The target was a DUF3077 domain-containing protein from Pseudomonas.

Target sequence: MHAKHLAISGDRTGAIAQWELILRDEAALLENPGRHHKTLLIQAHTLHRLHLITRDDLSDLLEQADGALAYAVEALIDCHSGDQAG

Starting nanobody sequence: DVQLVESGGGLVQPGGSLRLSCVASGFIFLINNMGWVRQAPGKGLEWVSDIRLSGTANYADSVKGRFAISRDNAKNTLYLQMNRLKPEDTAVYYCARHSLAGKRYSPEGYDIAGQGTQVTVSS

Backbone model:
């Protein structure tokens, strides 16, 4: 049994705020959407496993991560679609 | 430079309708939960409605069934359709961006807001 809750400052607000900074990093998101999404998911689940966020919080974070991926896919498709009229 | 610019307020009779708009710039609109808060004369801020990036909407009991929040992510624009307006809806309405760390269903959960648009409902 491993009790990680003792090693980390237990501020829910701070934990979510740090995660949200990653979410909002558009450059990283557009550079590699899949890697960005995986990072967000791993970190959100880690925060929940450490009891820093609730199950409802986790659901909200996962929804945001999925939205960011969808945005990035659409943005990259639109960029490629713009080549035709040059 | 993060900005939120509200418009669409005005003077309307009880039972009337208004549509508020809010244009966002300086951040990725579609990955942020957005909402409306209002401040009636002489009162504190009151949460009115929010919309998640998924499109899921929530409303204060006082406006449920009369107001409809929506978003157009391609235009970076948030809307509030207000129907069957009552004198108690008179307020300055603020468009706001919700912080995920912020308290839900509360003005305190929002990290930036616009300058507001006045809605006056009077005979």

All the structures and effects described here are computed predictions, and none has been confirmed by experiment.

The nanobody mutation A101S ranked about the same as the starting design, which remained the parent for the next variant. Both alanine and serine rested against the target's Thr13 and Ile16 and made a backbone hydrogen bond to its Arg12. The added hydroxyl found no new partner.

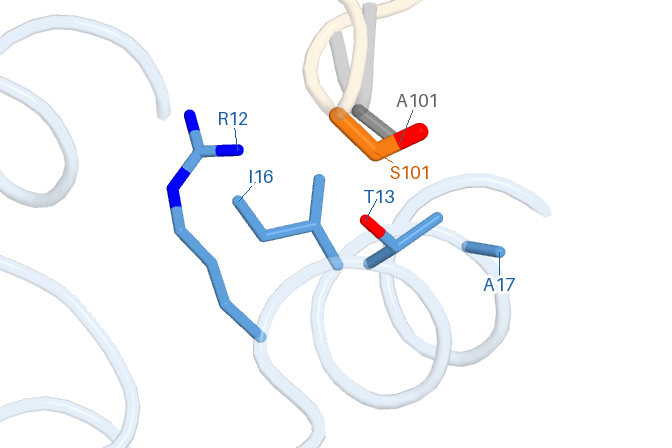
A101S, with the old side chain in gray, the new one in orange, and target residues Arg12, Thr13, Ile16 and Ala17 in blue. The close-ups each come from a single predicted structure, whose polar contacts are dashed; some don't hold up in repeat predictions, and the text doesn't count them.

L53K made little difference to the prediction and was not kept. Leucine had lain against the target's Glu63, Gln64 and Gly67, whereas lysine only grazed the first two and formed no salt bridge. The nanobody also shifted, and its Ser99 lost a hydrogen bond to target Glu20. The contacts do not explain why these losses were tolerated.

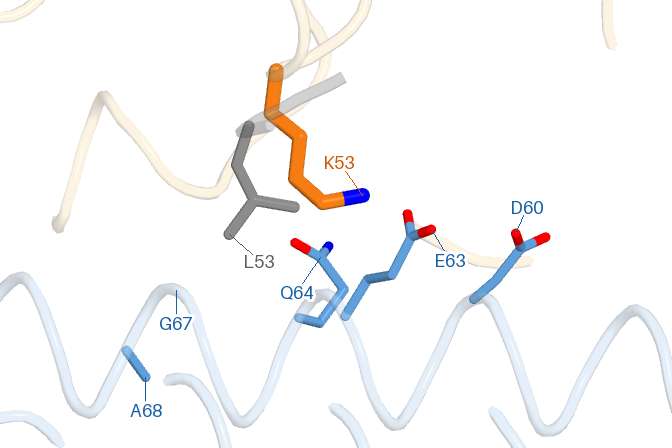
L53K beside target residues Glu63, Gln64 and Gly67.

With I28E, the nanobody was less likely to bind, by the model. Isoleucine had packed against the target's Glu26 and Tyr71, and the variant could not be placed reliably. A negative charge is probably a poor substitute for a hydrophobic side chain so close to another glutamate.

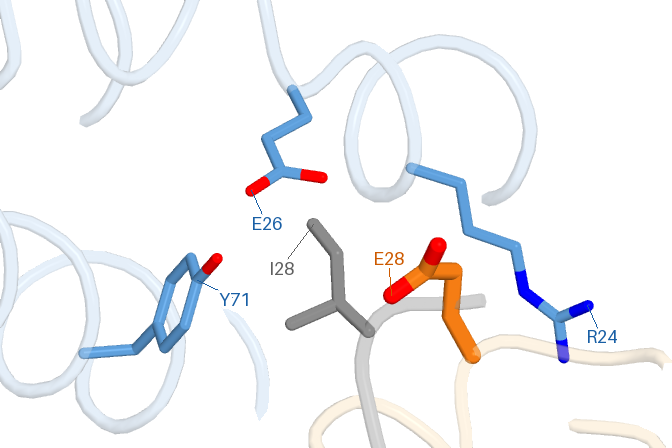
I28E with target residues Arg24, Glu26 and Tyr71.

N32S came out ahead in the prediction and became the parent. Serine kept asparagine's hydrogen bond to target Arg24, while the neighboring nanobody residue, Ile31, gained a backbone hydrogen bond to target Gln64. The smaller side chain may have let this loop settle more comfortably, although the nanobody's Ser99 and Asp111 lost their respective links to target Glu20 and Arg24.

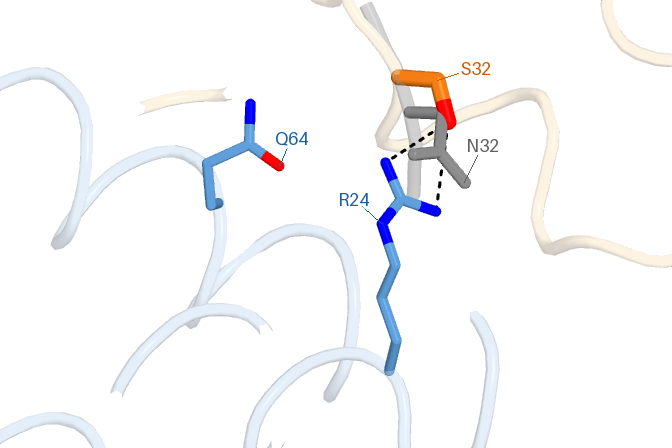
N32S near target residues Arg24 and Gln64.

Y110F left the ranking essentially unchanged, so tyrosine stayed. Neither ring made lasting contact with the target, which is consistent with the hydroxyl mattering little to the interface.

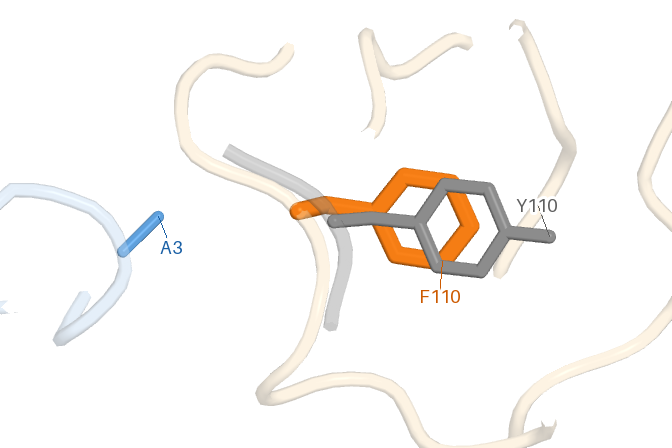
Y110F, shown with target residue Ala3.

The N33R variant ranked worse than the parent. Asparagine had only brushed target Gln64, and arginine found no stable partner, though the nanobody's Arg104 gained a salt bridge to target Asp60. So little contact was lost that the cause is uncertain, but a long, charged side chain may be hard to accommodate here.

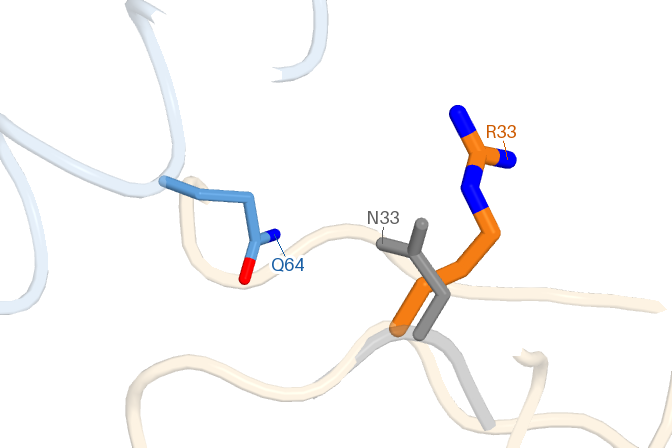
N33R and target residue Gln64.

L53P was expected to hurt and was set aside. Where leucine had leaned on the target's Glu63 and Gln64, proline scarcely reached Gln64, and the nanobody moved. Lysine had given up similar packing without penalty, so proline's rigid backbone and missing amide hydrogen are the likelier explanation.

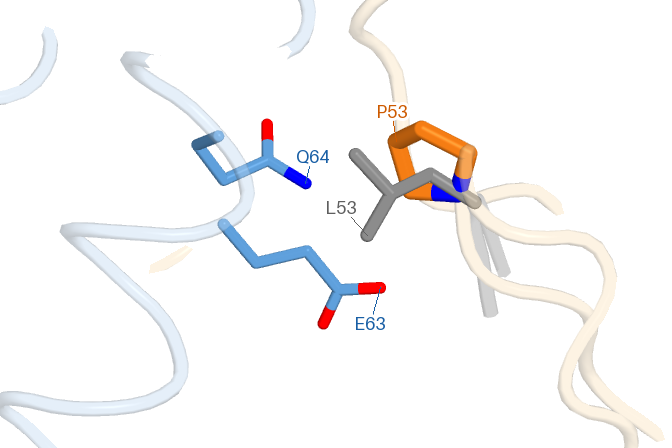
L53P next to target residues Glu63 and Gln64.

F27L came out behind the parent. Phenylalanine had made only glancing contact with target Arg24, and leucine made none that persisted. The nanobody changed position, bringing its Leu30 against target Ala70 and breaking the hydrogen bond from its Ser32 to target Arg24. The ring may help hold the binding loop in shape.

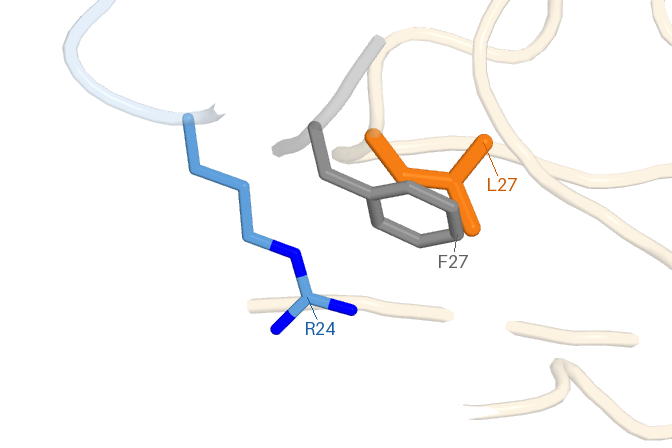
F27L, shown with target residue Arg24.

L100N was expected to enhance affinity greatly and was carried forward. Leucine had packed against the target's Trp19, Glu20 and Gln64. Asparagine kept the backbone hydrogen bond to Glu20, nestled against Glu20 and Leu61, and added a hydrogen bond to Gln64. Its small amide can both donate and accept hydrogen bonds, which probably suits this partly polar patch of the target better than a hydrocarbon does.

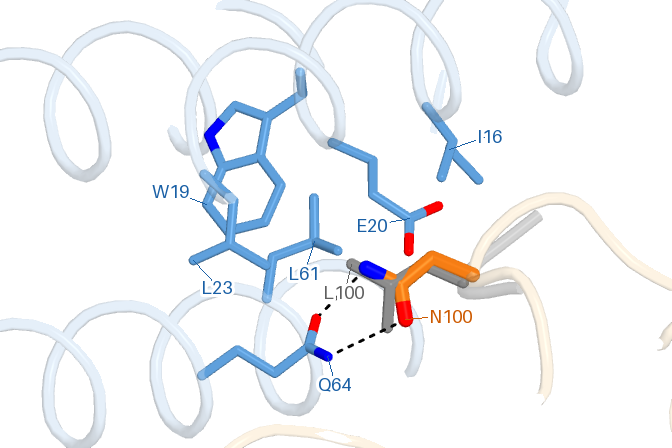
L100N among target residues Trp19, Glu20, Leu61 and Gln64.

S32A finished about level with the new parent and was not adopted. Alanine gave up the hydrogen bond to target Arg24 and merely skimmed target Gln64. Meanwhile, the nanobody's Asn100 traded packing against target Glu20 for a backbone hydrogen bond to target Arg12. Either that compensated, or serine's advantage over asparagine lay mostly in its size.

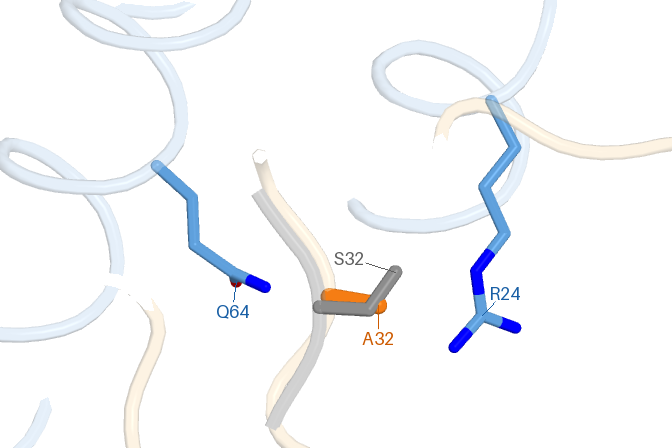
S32A near target residues Arg24 and Gln64.

By the model, I28F made binding less likely. Phenylalanine kept isoleucine's contacts with the target's Glu26 and Tyr71 and also reached its Leu29. The nanobody shifted, its Arg52 gained a salt bridge to target Glu63, and its Asn100 exchanged packing against target Glu20 for new hydrogen bonds to that residue and Arg12. These gains do not account for the result, though the bulky ring may have forced a poorer overall fit.

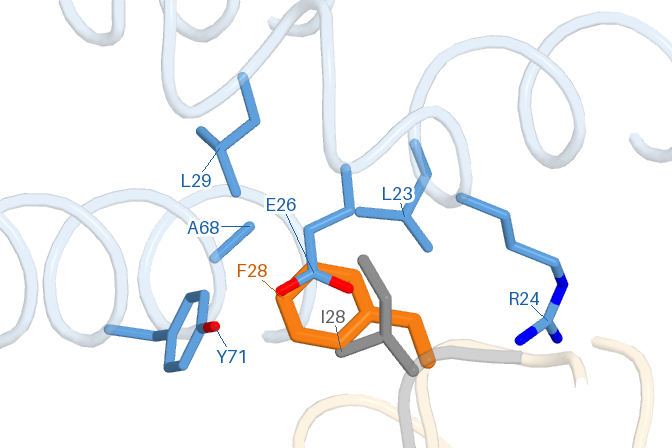
I28F, with the old binder laid onto the new pose, near target residues Glu26, Leu29 and Tyr71.

I31Y ranked far worse. Isoleucine had fitted against the target's Leu23, Gly67 and Ala68 while its backbone hydrogen-bonded to Gln64. With tyrosine, the model found no trustworthy arrangement of the complex. Glycine and alanine allow a close approach to a helix, and there was probably too little room for a large aromatic ring.

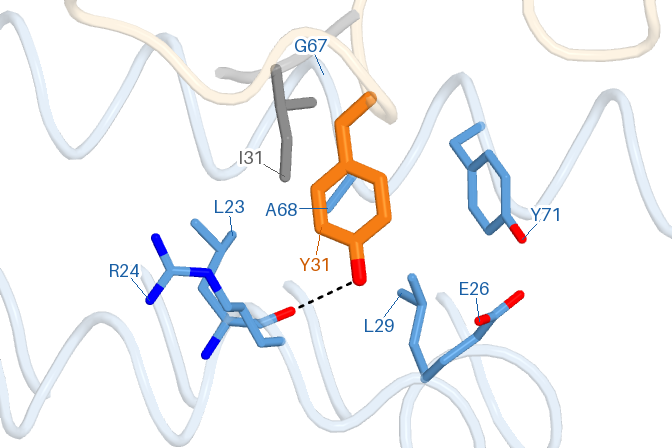
I31Y among target residues Leu23, Gly67, Ala68 and Tyr71.

S32E was expected to help, and this variant took over as the parent. Serine's hydrogen bond to target Arg24 became a salt bridge. Elsewhere, nanobody Arg52 paired with target Glu63, nanobody His98 made a backbone hydrogen bond to target Arg24, and nanobody Asn100 swapped packing against target Glu20 for another hydrogen bond to it. Since glutamate outranked three smaller, neutral residues, its charge probably mattered more than any benefit of being small.

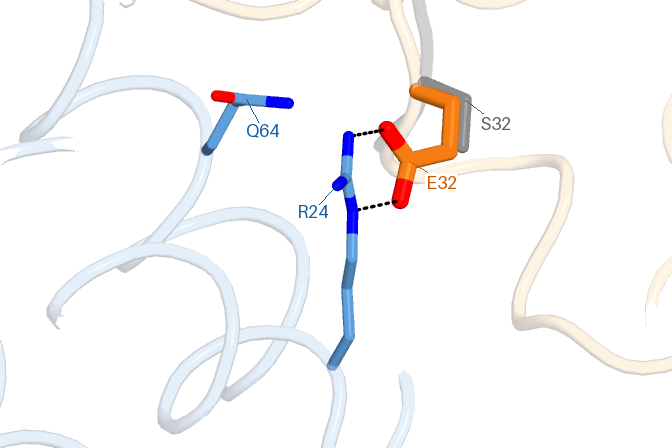
S32E with target residues Arg24 and Gln64.

Tried on this parent, L53P again came out behind. Leucine's packing against the target's Glu63 and Gln64 disappeared, leaving proline without a lasting contact. The nanobody's Arg52 also lost its salt bridge to target Glu63, while its Ala101 picked up target Ala17. A setback in two backgrounds supports the idea that this loop tolerates proline poorly.

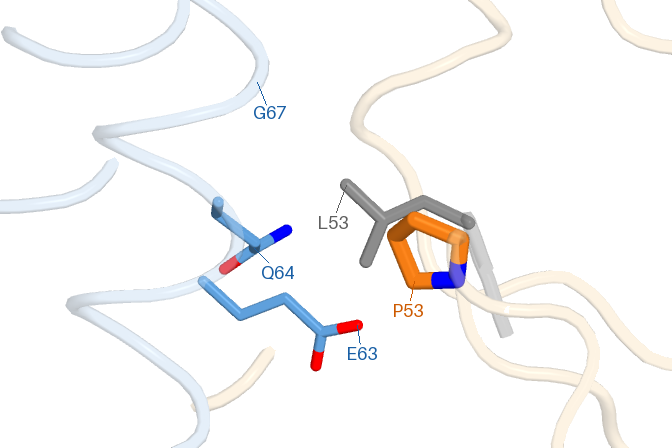
L53P beside target residues Glu63, Gln64 and Gly67.

R52K was expected neither to help nor to hurt, and arginine was retained. It had bridged to both Asp60 and Glu63 on the target, while lysine reached only Asp60. A positive charge near this acidic patch may be enough, with the second bridge adding little.

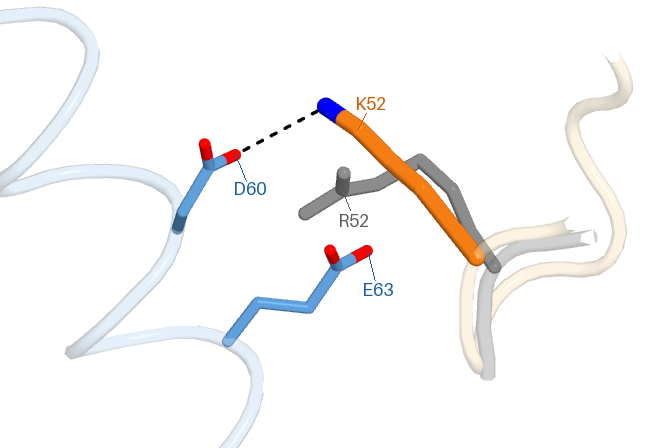
R52K with target residues Asp60 and Glu63.

S99R was predicted to reduce affinity sharply. Serine had hydrogen-bonded to target Glu20, but arginine instead put a positive charge beside target Arg24. The nanobody's Arg97 lost contact with Arg24, as did its Ile31 with target Gly67. Repulsion and crowding probably combined to disturb the surrounding interface.

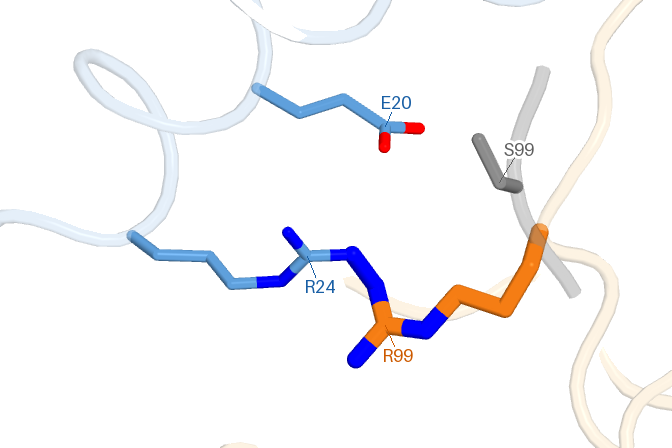
S99R near target residues Glu20 and Arg24.

The N33H variant ranked below the parent. Histidine, like asparagine, made only faint contact with target Gln64, so the contacts offer no explanation. Together with the arginine result, it suggests that larger side chains fit this position badly.

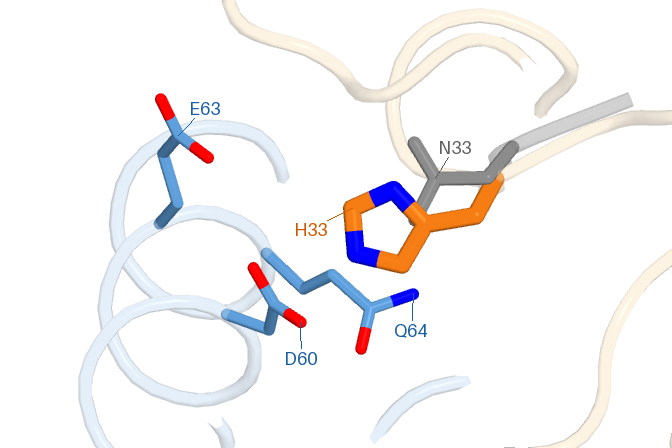
N33H with target residues Asp60, Glu63 and Gln64.

With S54R, the nanobody was about as likely to bind as before, by the model, and the parent stood. Serine had hardly touched target Glu63, whereas arginine lay against it and formed a salt bridge. The cost of immobilizing a flexible side chain and stripping away its water may have canceled the gain.

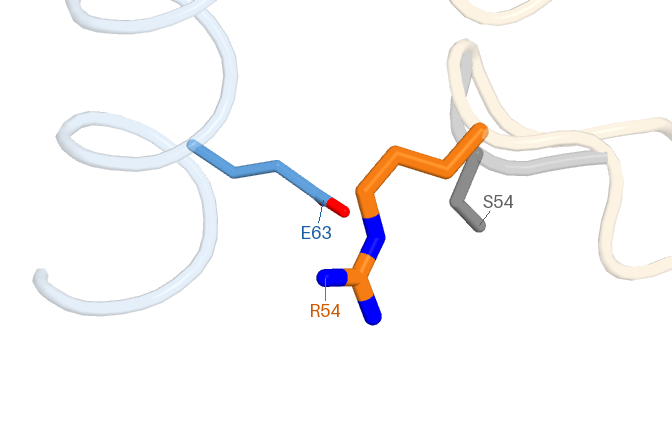
S54R beside target residue Glu63.

The best design overall carried L100N and N32E, the latter reached by way of serine. It ranked far better than the starting nanobody, and its interface was predicted with confidence.

Final nanobody sequence: DVQLVESGGGLVQPGGSLRLSCVASGFIFLIENMGWVRQAPGKGLEWVSDIRLSGTANYADSVKGRFAISRDNAKNTLYLQMNRLKPEDTAVYYCARHSNAGKRYSPEGYDIAGQGTQVTVSS

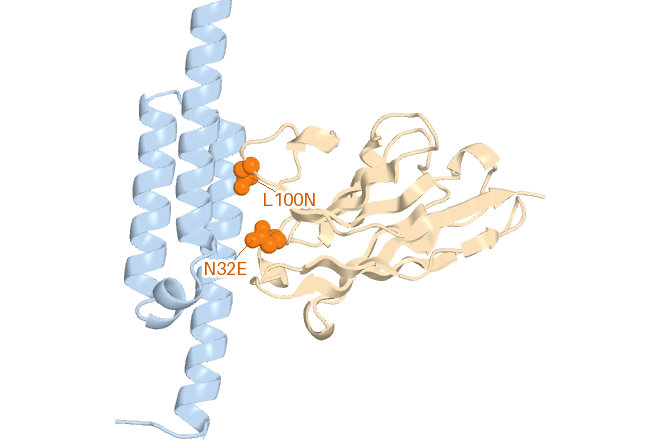
The final complex, with the target in pale blue, the nanobody in pale orange, and the changed side chains, Glu32 and Asn100, as orange spheres.

Against this helical surface, the predictions favored well-matched polar side chains on the nanobody: an amide at position 100 to hydrogen-bond with target Glu20 and Gln64, a negative charge at 32 to pair with target Arg24, and a small serine at 99 beside target Glu20. They also favored compact hydrophobic residues, with nanobody Ile31 against the target's Leu23, Gly67 and Ala68, and nanobody Ile28 against its Glu26 and Tyr71. Either arginine or lysine served at position 52, opposite target Asp60, and positions 54, 101 and 110 tolerated the one substitution each received.

The predictions argued most strongly against tyrosine at nanobody position 31 and arginine at 99. They also disfavored glutamate or phenylalanine at 28, larger residues at 33, proline at 53, and leucine in place of Phe27. Extra contacts alone did not ensure a better ranking, and the variants that moved ahead appeared to match the size, polarity or charge of a side chain to the patch of target it faced.